# A nanobody against a bacterial GIY-YIG domain-containing protein

The surface covered by this nanobody was largely helical, with two tryptophans lying between a pair of arginines and a short strand and loop off to one side. It belonged to a bacterial GIY-YIG domain-containing protein.

Target sequence: MARGGYTYIMTNKAHGVLYIGVTANLAARVLQHRNGTGSTFCKRYGLTCLVLVEPHDDMTLAIARKKALKVWKREWKIRLIEGSNPDWRDLSDLIA

Starting nanobody: EVQLVESGGGLVQAGGSLRLSCVASGITLSTYGTAWYRQPPGNERDWVATIDKSLTFYADSVKGRFTVSRDNAKNTLYLQMNSLEPEDTATYYCWDIPNNIWGQGTLVTVSS

Predicted structure:
Amino acid sequence: MARGGYTYIMTNKAHGVLYIGVTANLAARVLQHRNGTGSTFCKRYGLTCLVLVEPHDDMTLAIARKKALKVWKREWKIRLIEGSNPDWRDLSDLIA
Amino acid sequence: EVQLVESGGGLVQAGGSLRLSCVASGITLSTYGTAWYRQPPGNERDWVATIDKSLTFYADSVKGRFTVSRDNAKNTLYLQMNSLEPEDTATYYCWDIPNNIWGQGTLVTVSS
Repeated sequence: MARGGYTYIMTNKAHGVLYIGVTANLAARVLQHRNGTGSTFCKRYGLTCLVLVEPHDDMTLAIARKKALKVWKREWKIRLIEGSNPDWRDLSDLIA
Repeated sequence: EVQLVESGGGLVQAGGSLRLSCVASGITLSTYGTAWYRQPPGNERDWVATIDKSLTFYADSVKGRFTVSRDNAKNTLYLQMNSLEPEDTATYYCWDIPNNIWGQGTLVTVSS
């Protein structure tokens, strides 16, 4: 079992509403978002698509990454997503 | 006029080291979100490392072996690559995300 954390981004569609999250258990957390039990924000806007995943050595680093991304302009976050996921594919099928 | 230029690539034996440079001209290299990506032959582009102000982040495949840094006085992003493996063979690109500028790439070939 890997020790660490994940910084991730959920959305509802390409160039849609973005939610930046951090978790130690990505598969469980993404399922919570898809079921509407993860966050009120994600439930309200239907943010069920996982479009960016960054593994980190520990939760402190994952949290630092989330904080850094929160001060980025929206267009920079979109570029980051498209740098690794140009088609805005739902990456939840690729996680265990 | 505005460009990022990578250098420092070449042929190296496994276990060796290289330092890549990415020099920005025509603009000041962004202090937020500047990164290294690589494209192995016949494969898609992969993220390698990011520097965002004082924070550095690395792909699992390079952690402990690669170090990203920035020298603001020289307007340059660096990637120090140690303990190179054949799987590190790729064209390496730097990317200034806030300015949306990519470099032309520098080829790194690691022979066994």

Every structure and outcome here was predicted by computer, and none was tested experimentally. Residues are numbered sequentially along each chain, not by an antibody scheme.

At the start, the nanobody's CDR3 lay across the target's W72, W76, R79, L80 and G83, and CDR1 also reached W76. CDR2 covered the target's H56, A64, R65 and W72. Each mutant carried one substitution, made in the best design so far and compared with it.

## 1. L to I at position 55

The binder's L55, in CDR2, rested against the target's A64. With isoleucine there, computed binding dropped sharply, and no reliable pose emerged. Isoleucine is just as hydrophobic but branches closer to the backbone, so shape probably mattered here.

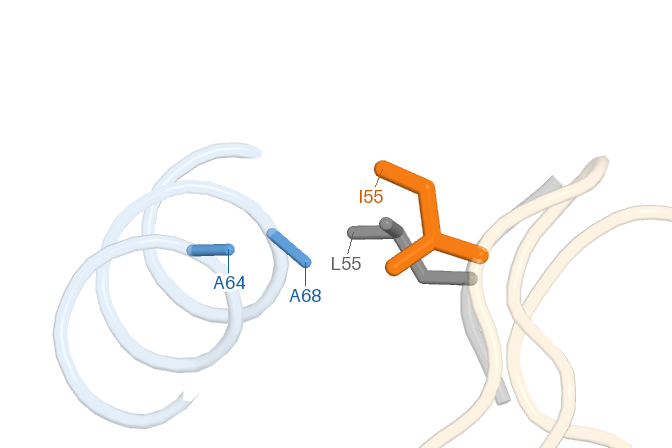
L to I at position 55 near A64 and A68, with the old side chain in gray, the new one in orange and target residues in blue. Only one of the repeated predictions is pictured each time, with dashes for its possible hydrogen bonds; only those that persist from model to model count as bonds in the text.

## 2. P to F at position 98

In CDR3, P98 lay against the target's W76, and its backbone hydrogen-bonded to R79. The phenylalanine mutant scored far below the starting design and could not be placed with confidence. Proline restricts the backbone, and losing that restraint may have unsettled both contacts.

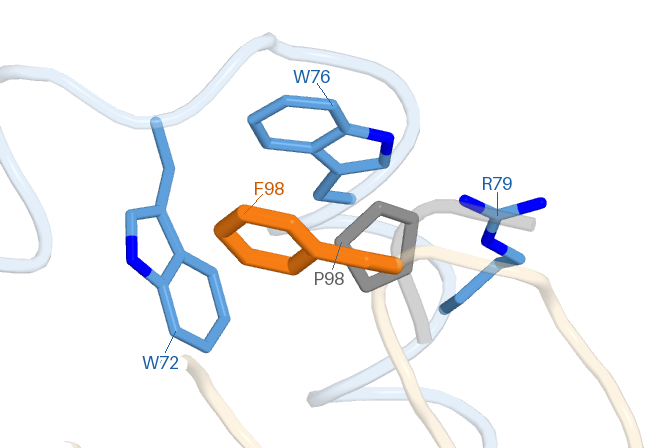
P to F at position 98, with the target's W72, W76 and R79.

## 3. I to F at position 97

The binder's I97 touched the target's W72, W76 and R79, and also made a backbone hydrogen bond to R79. Phenylalanine was predicted to destabilize the complex severely. The pose became uncertain, perhaps because a flat ring could not fit where the compact, branched isoleucine had sat.

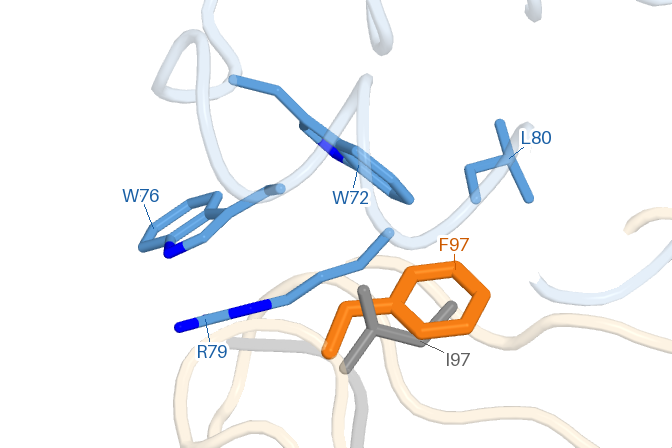
I to F at position 97 among the target's W72, W76, R79 and L80.

## 4. G to W at position 33

G33 of CDR1 only grazed the target's W72. The tryptophan mutant was predicted to bind much more weakly and had no dependable pose. A glycine so near the target may leave little room for a side chain, least of all an indole.

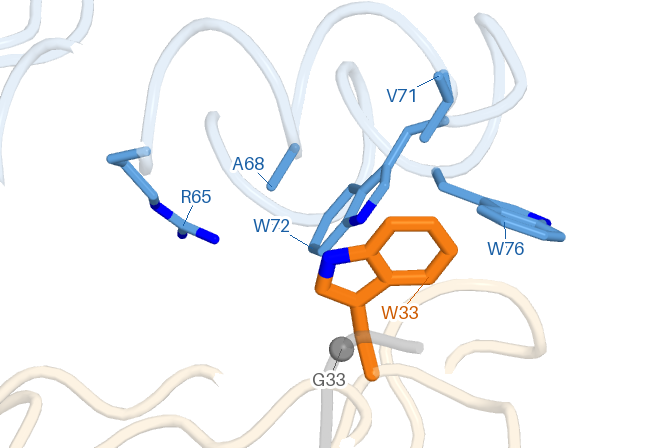
G to W at position 33, overlaid on the earlier design's pose, with the target's R65, A68, V71, W72 and W76.

## 5. G to A at position 33

The same glycine, at the edge of the target's W72, gained just a methyl group. Computed binding went down, though less steeply than with tryptophan. A33 now packed against W72 while the binder's D52 stopped doing so, suggesting that even a methyl crowded this spot.

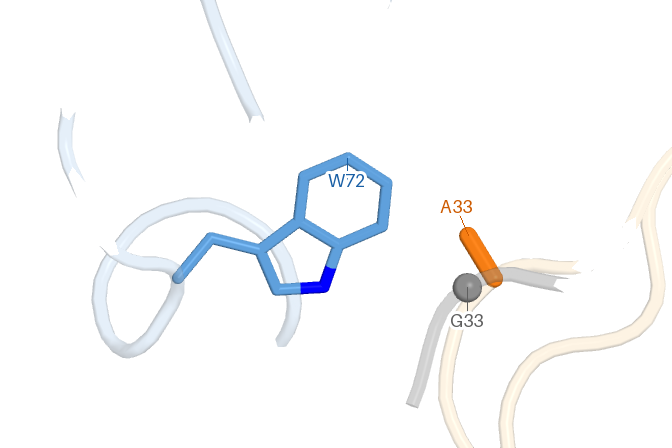
G to A at position 33 beside the target's W72.

## 6. D to A at position 52

D52 in CDR2 formed a salt bridge with the target's R65, and both hydrogen-bonded to and lay against W72. The alanine mutant scored far below the starting design, with no trustworthy pose. Alanine can make neither polar interaction, which probably explained the loss.

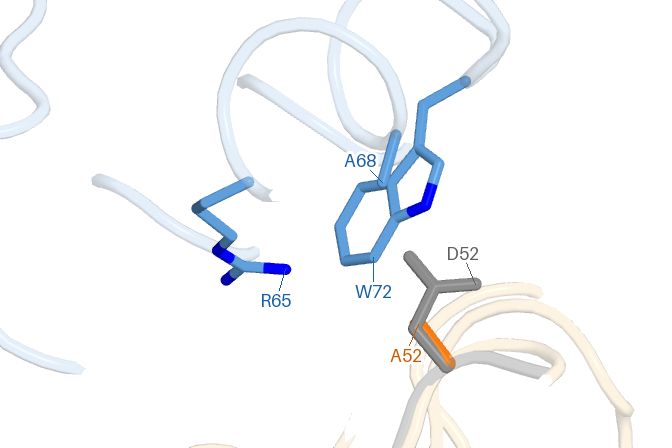
D to A at position 52, overlaid on the earlier design's pose, with the target's R65, A68 and W72.

## 7. A to G at position 59

A59, in CDR2, had no consistent contact with the target. The glycine mutant was predicted to bind more tightly and became the best design so far. G59 made no lasting contact either, but in the framework W47 now met the target's E54, and K63 hydrogen-bonded to the backbone of the target's P55. Extra backbone freedom may have let this side of the nanobody settle closer.

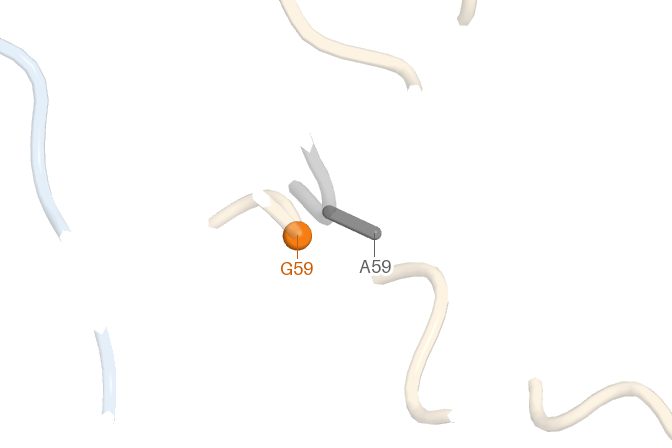
A to G at position 59, with no target residue near enough to be drawn.

## 8. D to Y at position 52

With G59 in place, the binder's D52 still linked the target's R65 and W72. Tyrosine sent computed binding far down and left the pose unresolved. Its hydroxyl can form hydrogen bonds, but the bulky, neutral ring was presumably a poor replacement for a carboxylate beside an arginine.

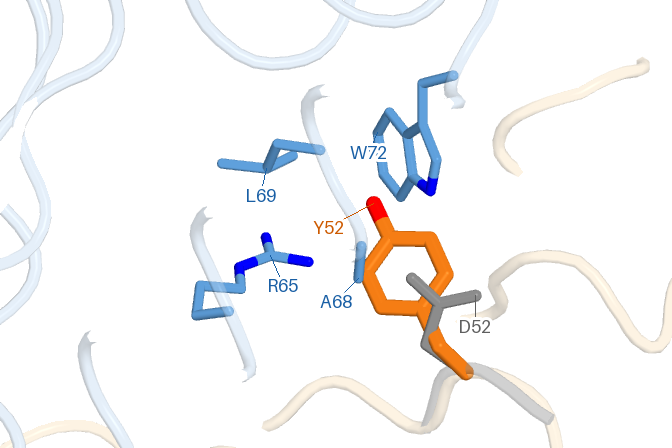
D to Y at position 52, overlaid on the earlier design's pose, with the target's R65, A68, L69 and W72.

## 9. G to S at position 33

Serine replaced the binder's G33, which scarcely reached the target's W72. This mutant scored well below the best design so far. S33 packed against W72, and the binder's Y32 against W76, but D52 lost its packing with W72 and I97 its packing with R79. As with alanine, an added side chain seemed to disturb the neighbors' fit.

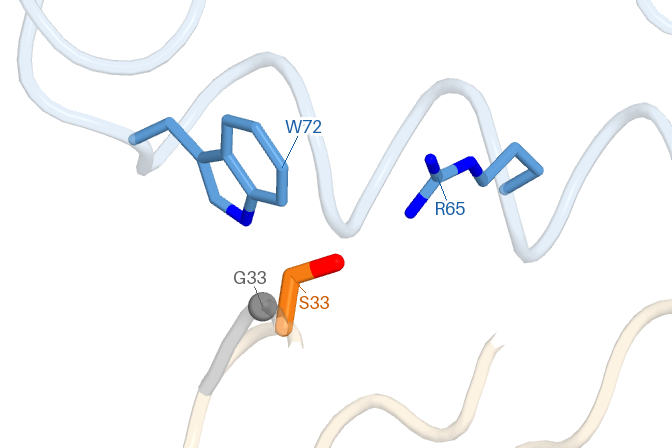
G to S at position 33, with the target's R65 and W72.

## 10. D to E at position 52

The binder's D52, partner to the target's R65 and W72, was lengthened by one methylene. Computed binding was essentially unchanged, and aspartate was retained. E52 preserved the salt bridge, the hydrogen bond and the packing, so the carboxylate apparently mattered more than its exact reach.

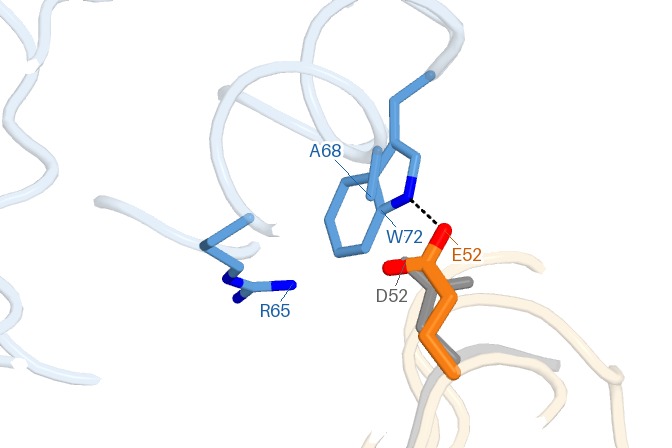
D to E at position 52, with the target's R65, A68 and W72.

## 11. Y to P at position 32

By now Y32 of CDR1 only brushed the target's W72 and W76. Proline was predicted to stabilize the complex and was carried forward along with G59. P32 packed against W76, although the binder's D52 lost its salt bridge to R65 and its packing with W72. A proline ring pairs well with an indole and may also have stiffened the loop, perhaps outweighing those losses.

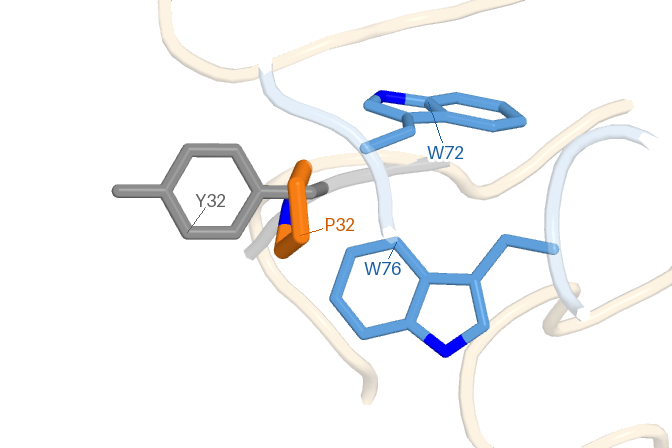
Y to P at position 32 beside the target's W72 and W76.

## 12. I to T at position 97

The binder's I97 lay against the target's W72 and W76 and still made its backbone hydrogen bond to R79. With threonine, the design was predicted to bind far more weakly, and no convincing pose was found. Threonine keeps the branching but is smaller and polar. Taken with the phenylalanine result, this suggested a need for an aliphatic side chain of about isoleucine's size.

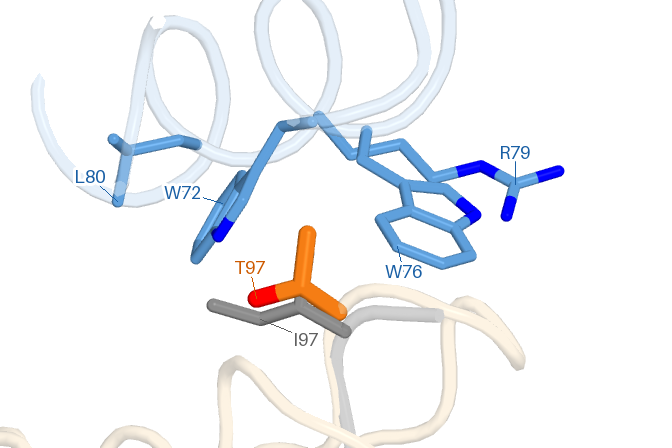
I to T at position 97 among the target's W72, W76, R79 and L80.

## 13. F to V at position 57

F57 in CDR2 spread over the target's H56, L61 and R65. Computed binding went up with valine, which joined G59 and P32 in the best design so far. V57 sat against the target's E54, P55 and H56. The binder's Y37 gained contact with the target's S84, its W47 met the target's P55, and D52 recovered the salt bridge to R65, while K63 lost its hydrogen bond to the target backbone. Removing the large ring probably allowed a closer fit across the interface.

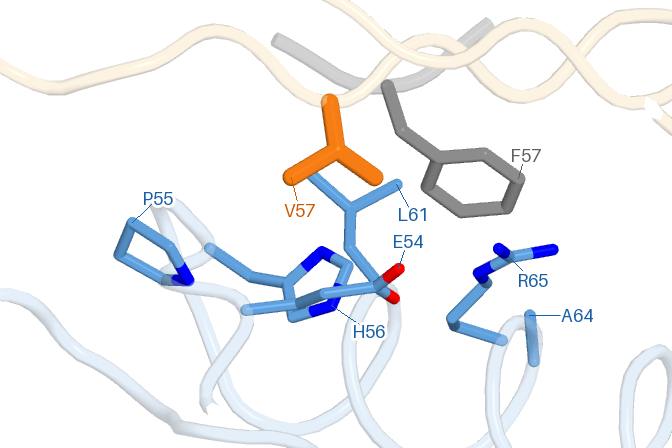
F to V at position 57, with the target's E54, P55, H56, L61, A64 and R65.

## 14. P to N at position 98

The binder's P98 still leaned on the target's W76, with its backbone bonded to R79. Asparagine was predicted to destabilize the complex greatly, and the pose was unreliable. Since an aromatic and a small polar residue had both fared badly, proline's own ring and backbone restraint were the likely requirement.

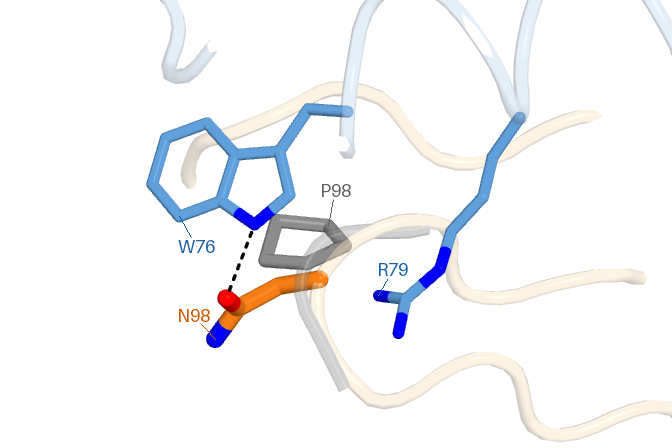
P to N at position 98, with the target's W76 and R79.

## 15. D to W at position 52

The binder's D52 was again engaged with both R65 and W72 of the target. The tryptophan mutant scored far below the best design so far and gave no credible pose. Like alanine and tyrosine, it lacked the carboxylate, and its bulk may have added to the problem.

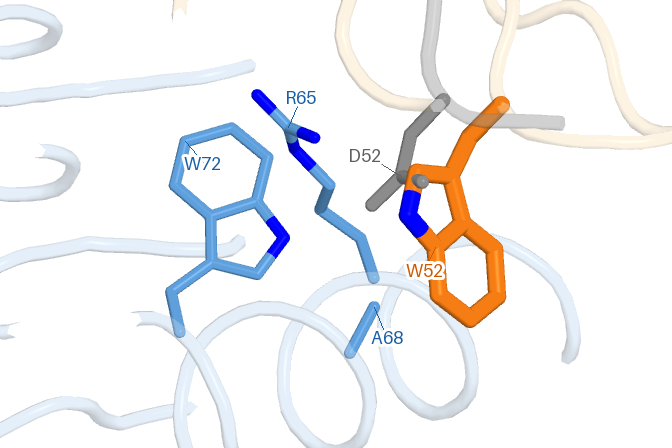
D to W at position 52, with the target's R65, A68 and W72.

## 16. N to R at position 100

N100 of CDR3 lay alongside the target's R79. Computed binding fell a long way with arginine. R100 kept that contact, and the binder's I97 gained one with the target's L80, but two positive charges now sat close together. Their repulsion was the likely cause.

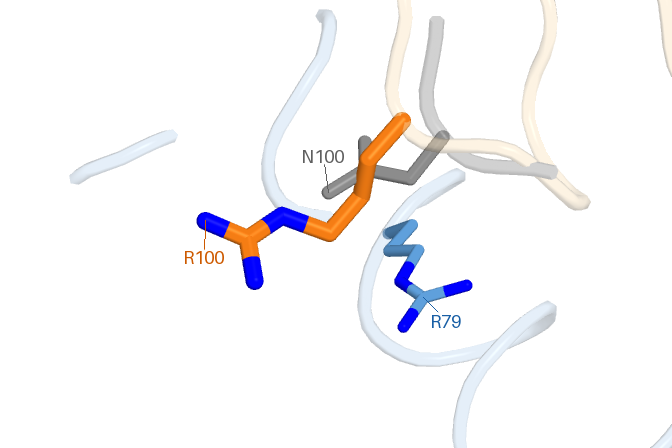
N to R at position 100 next to the target's R79.

## 17. L to P at position 55

Proline replaced the binder's L55, which still rested on the target's A64. The mutant was predicted to bind much more weakly. The new proline touched both L61 and A64 of the target, so the contacts alone did not explain the drop. Like isoleucine, it adds bulk near the backbone, which this CDR2 position may tolerate poorly.

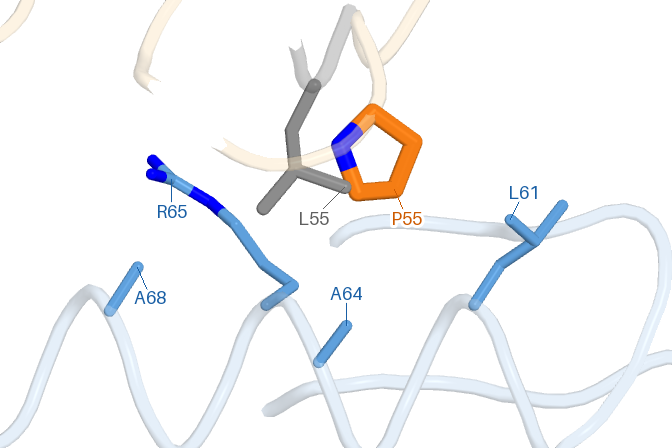
L to P at position 55, with the target's L61, A64, R65 and A68.

## The resulting design

The best design overall was mutant 13, combining Y to P at position 32, F to V at position 57 and A to G at position 59. It scored far above the starting nanobody, and its interface was predicted with confidence.

Final nanobody: EVQLVESGGGLVQAGGSLRLSCVASGITLSTPGTAWYRQPPGNERDWVATIDKSLTVYGDSVKGRFTVSRDNAKNTLYLQMNSLEPEDTATYYCWDIPNNIWGQGTLVTVSS

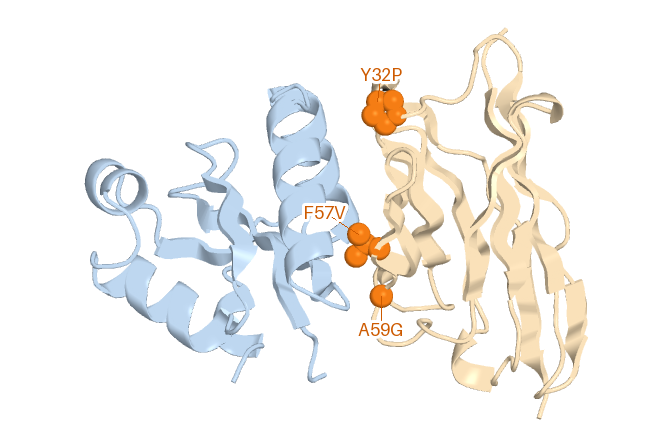
The final complex, with the target in pale blue, the binder in pale orange and side chains that differ from the start as orange spheres.

## What this target wants from a binder

Around the target's W72, W76 and R79, the predictions favored compact nonpolar side chains: isoleucine at binder position 97 and prolines at 32 and 98, with the backbone at 97 and 98 hydrogen-bonding to R79. They also favored an acid, aspartate or glutamate, at position 52 to meet the target's R65 and W72, and leucine at 55 against the target's A64. Near the target's strand, valine at binder position 57 and glycine at 59 were preferred.

The binder's W95 lay on the target's R79 and G83, and its framework flanked the site, with Y37 and R45 at the target's G83, W47 at P55, and D60 and K63 forming salt bridges to R3 and D57 respectively. None of these was substituted, so their importance remained untested.

The predictions argued against adding a side chain at binder position 33, a neutral residue at 52, a positive charge at 100 beside the target's R79, and aromatic rings at 57, 97 or 98. Polar replacements at 97 and 98 were also disfavored, as were isoleucine and proline at 55.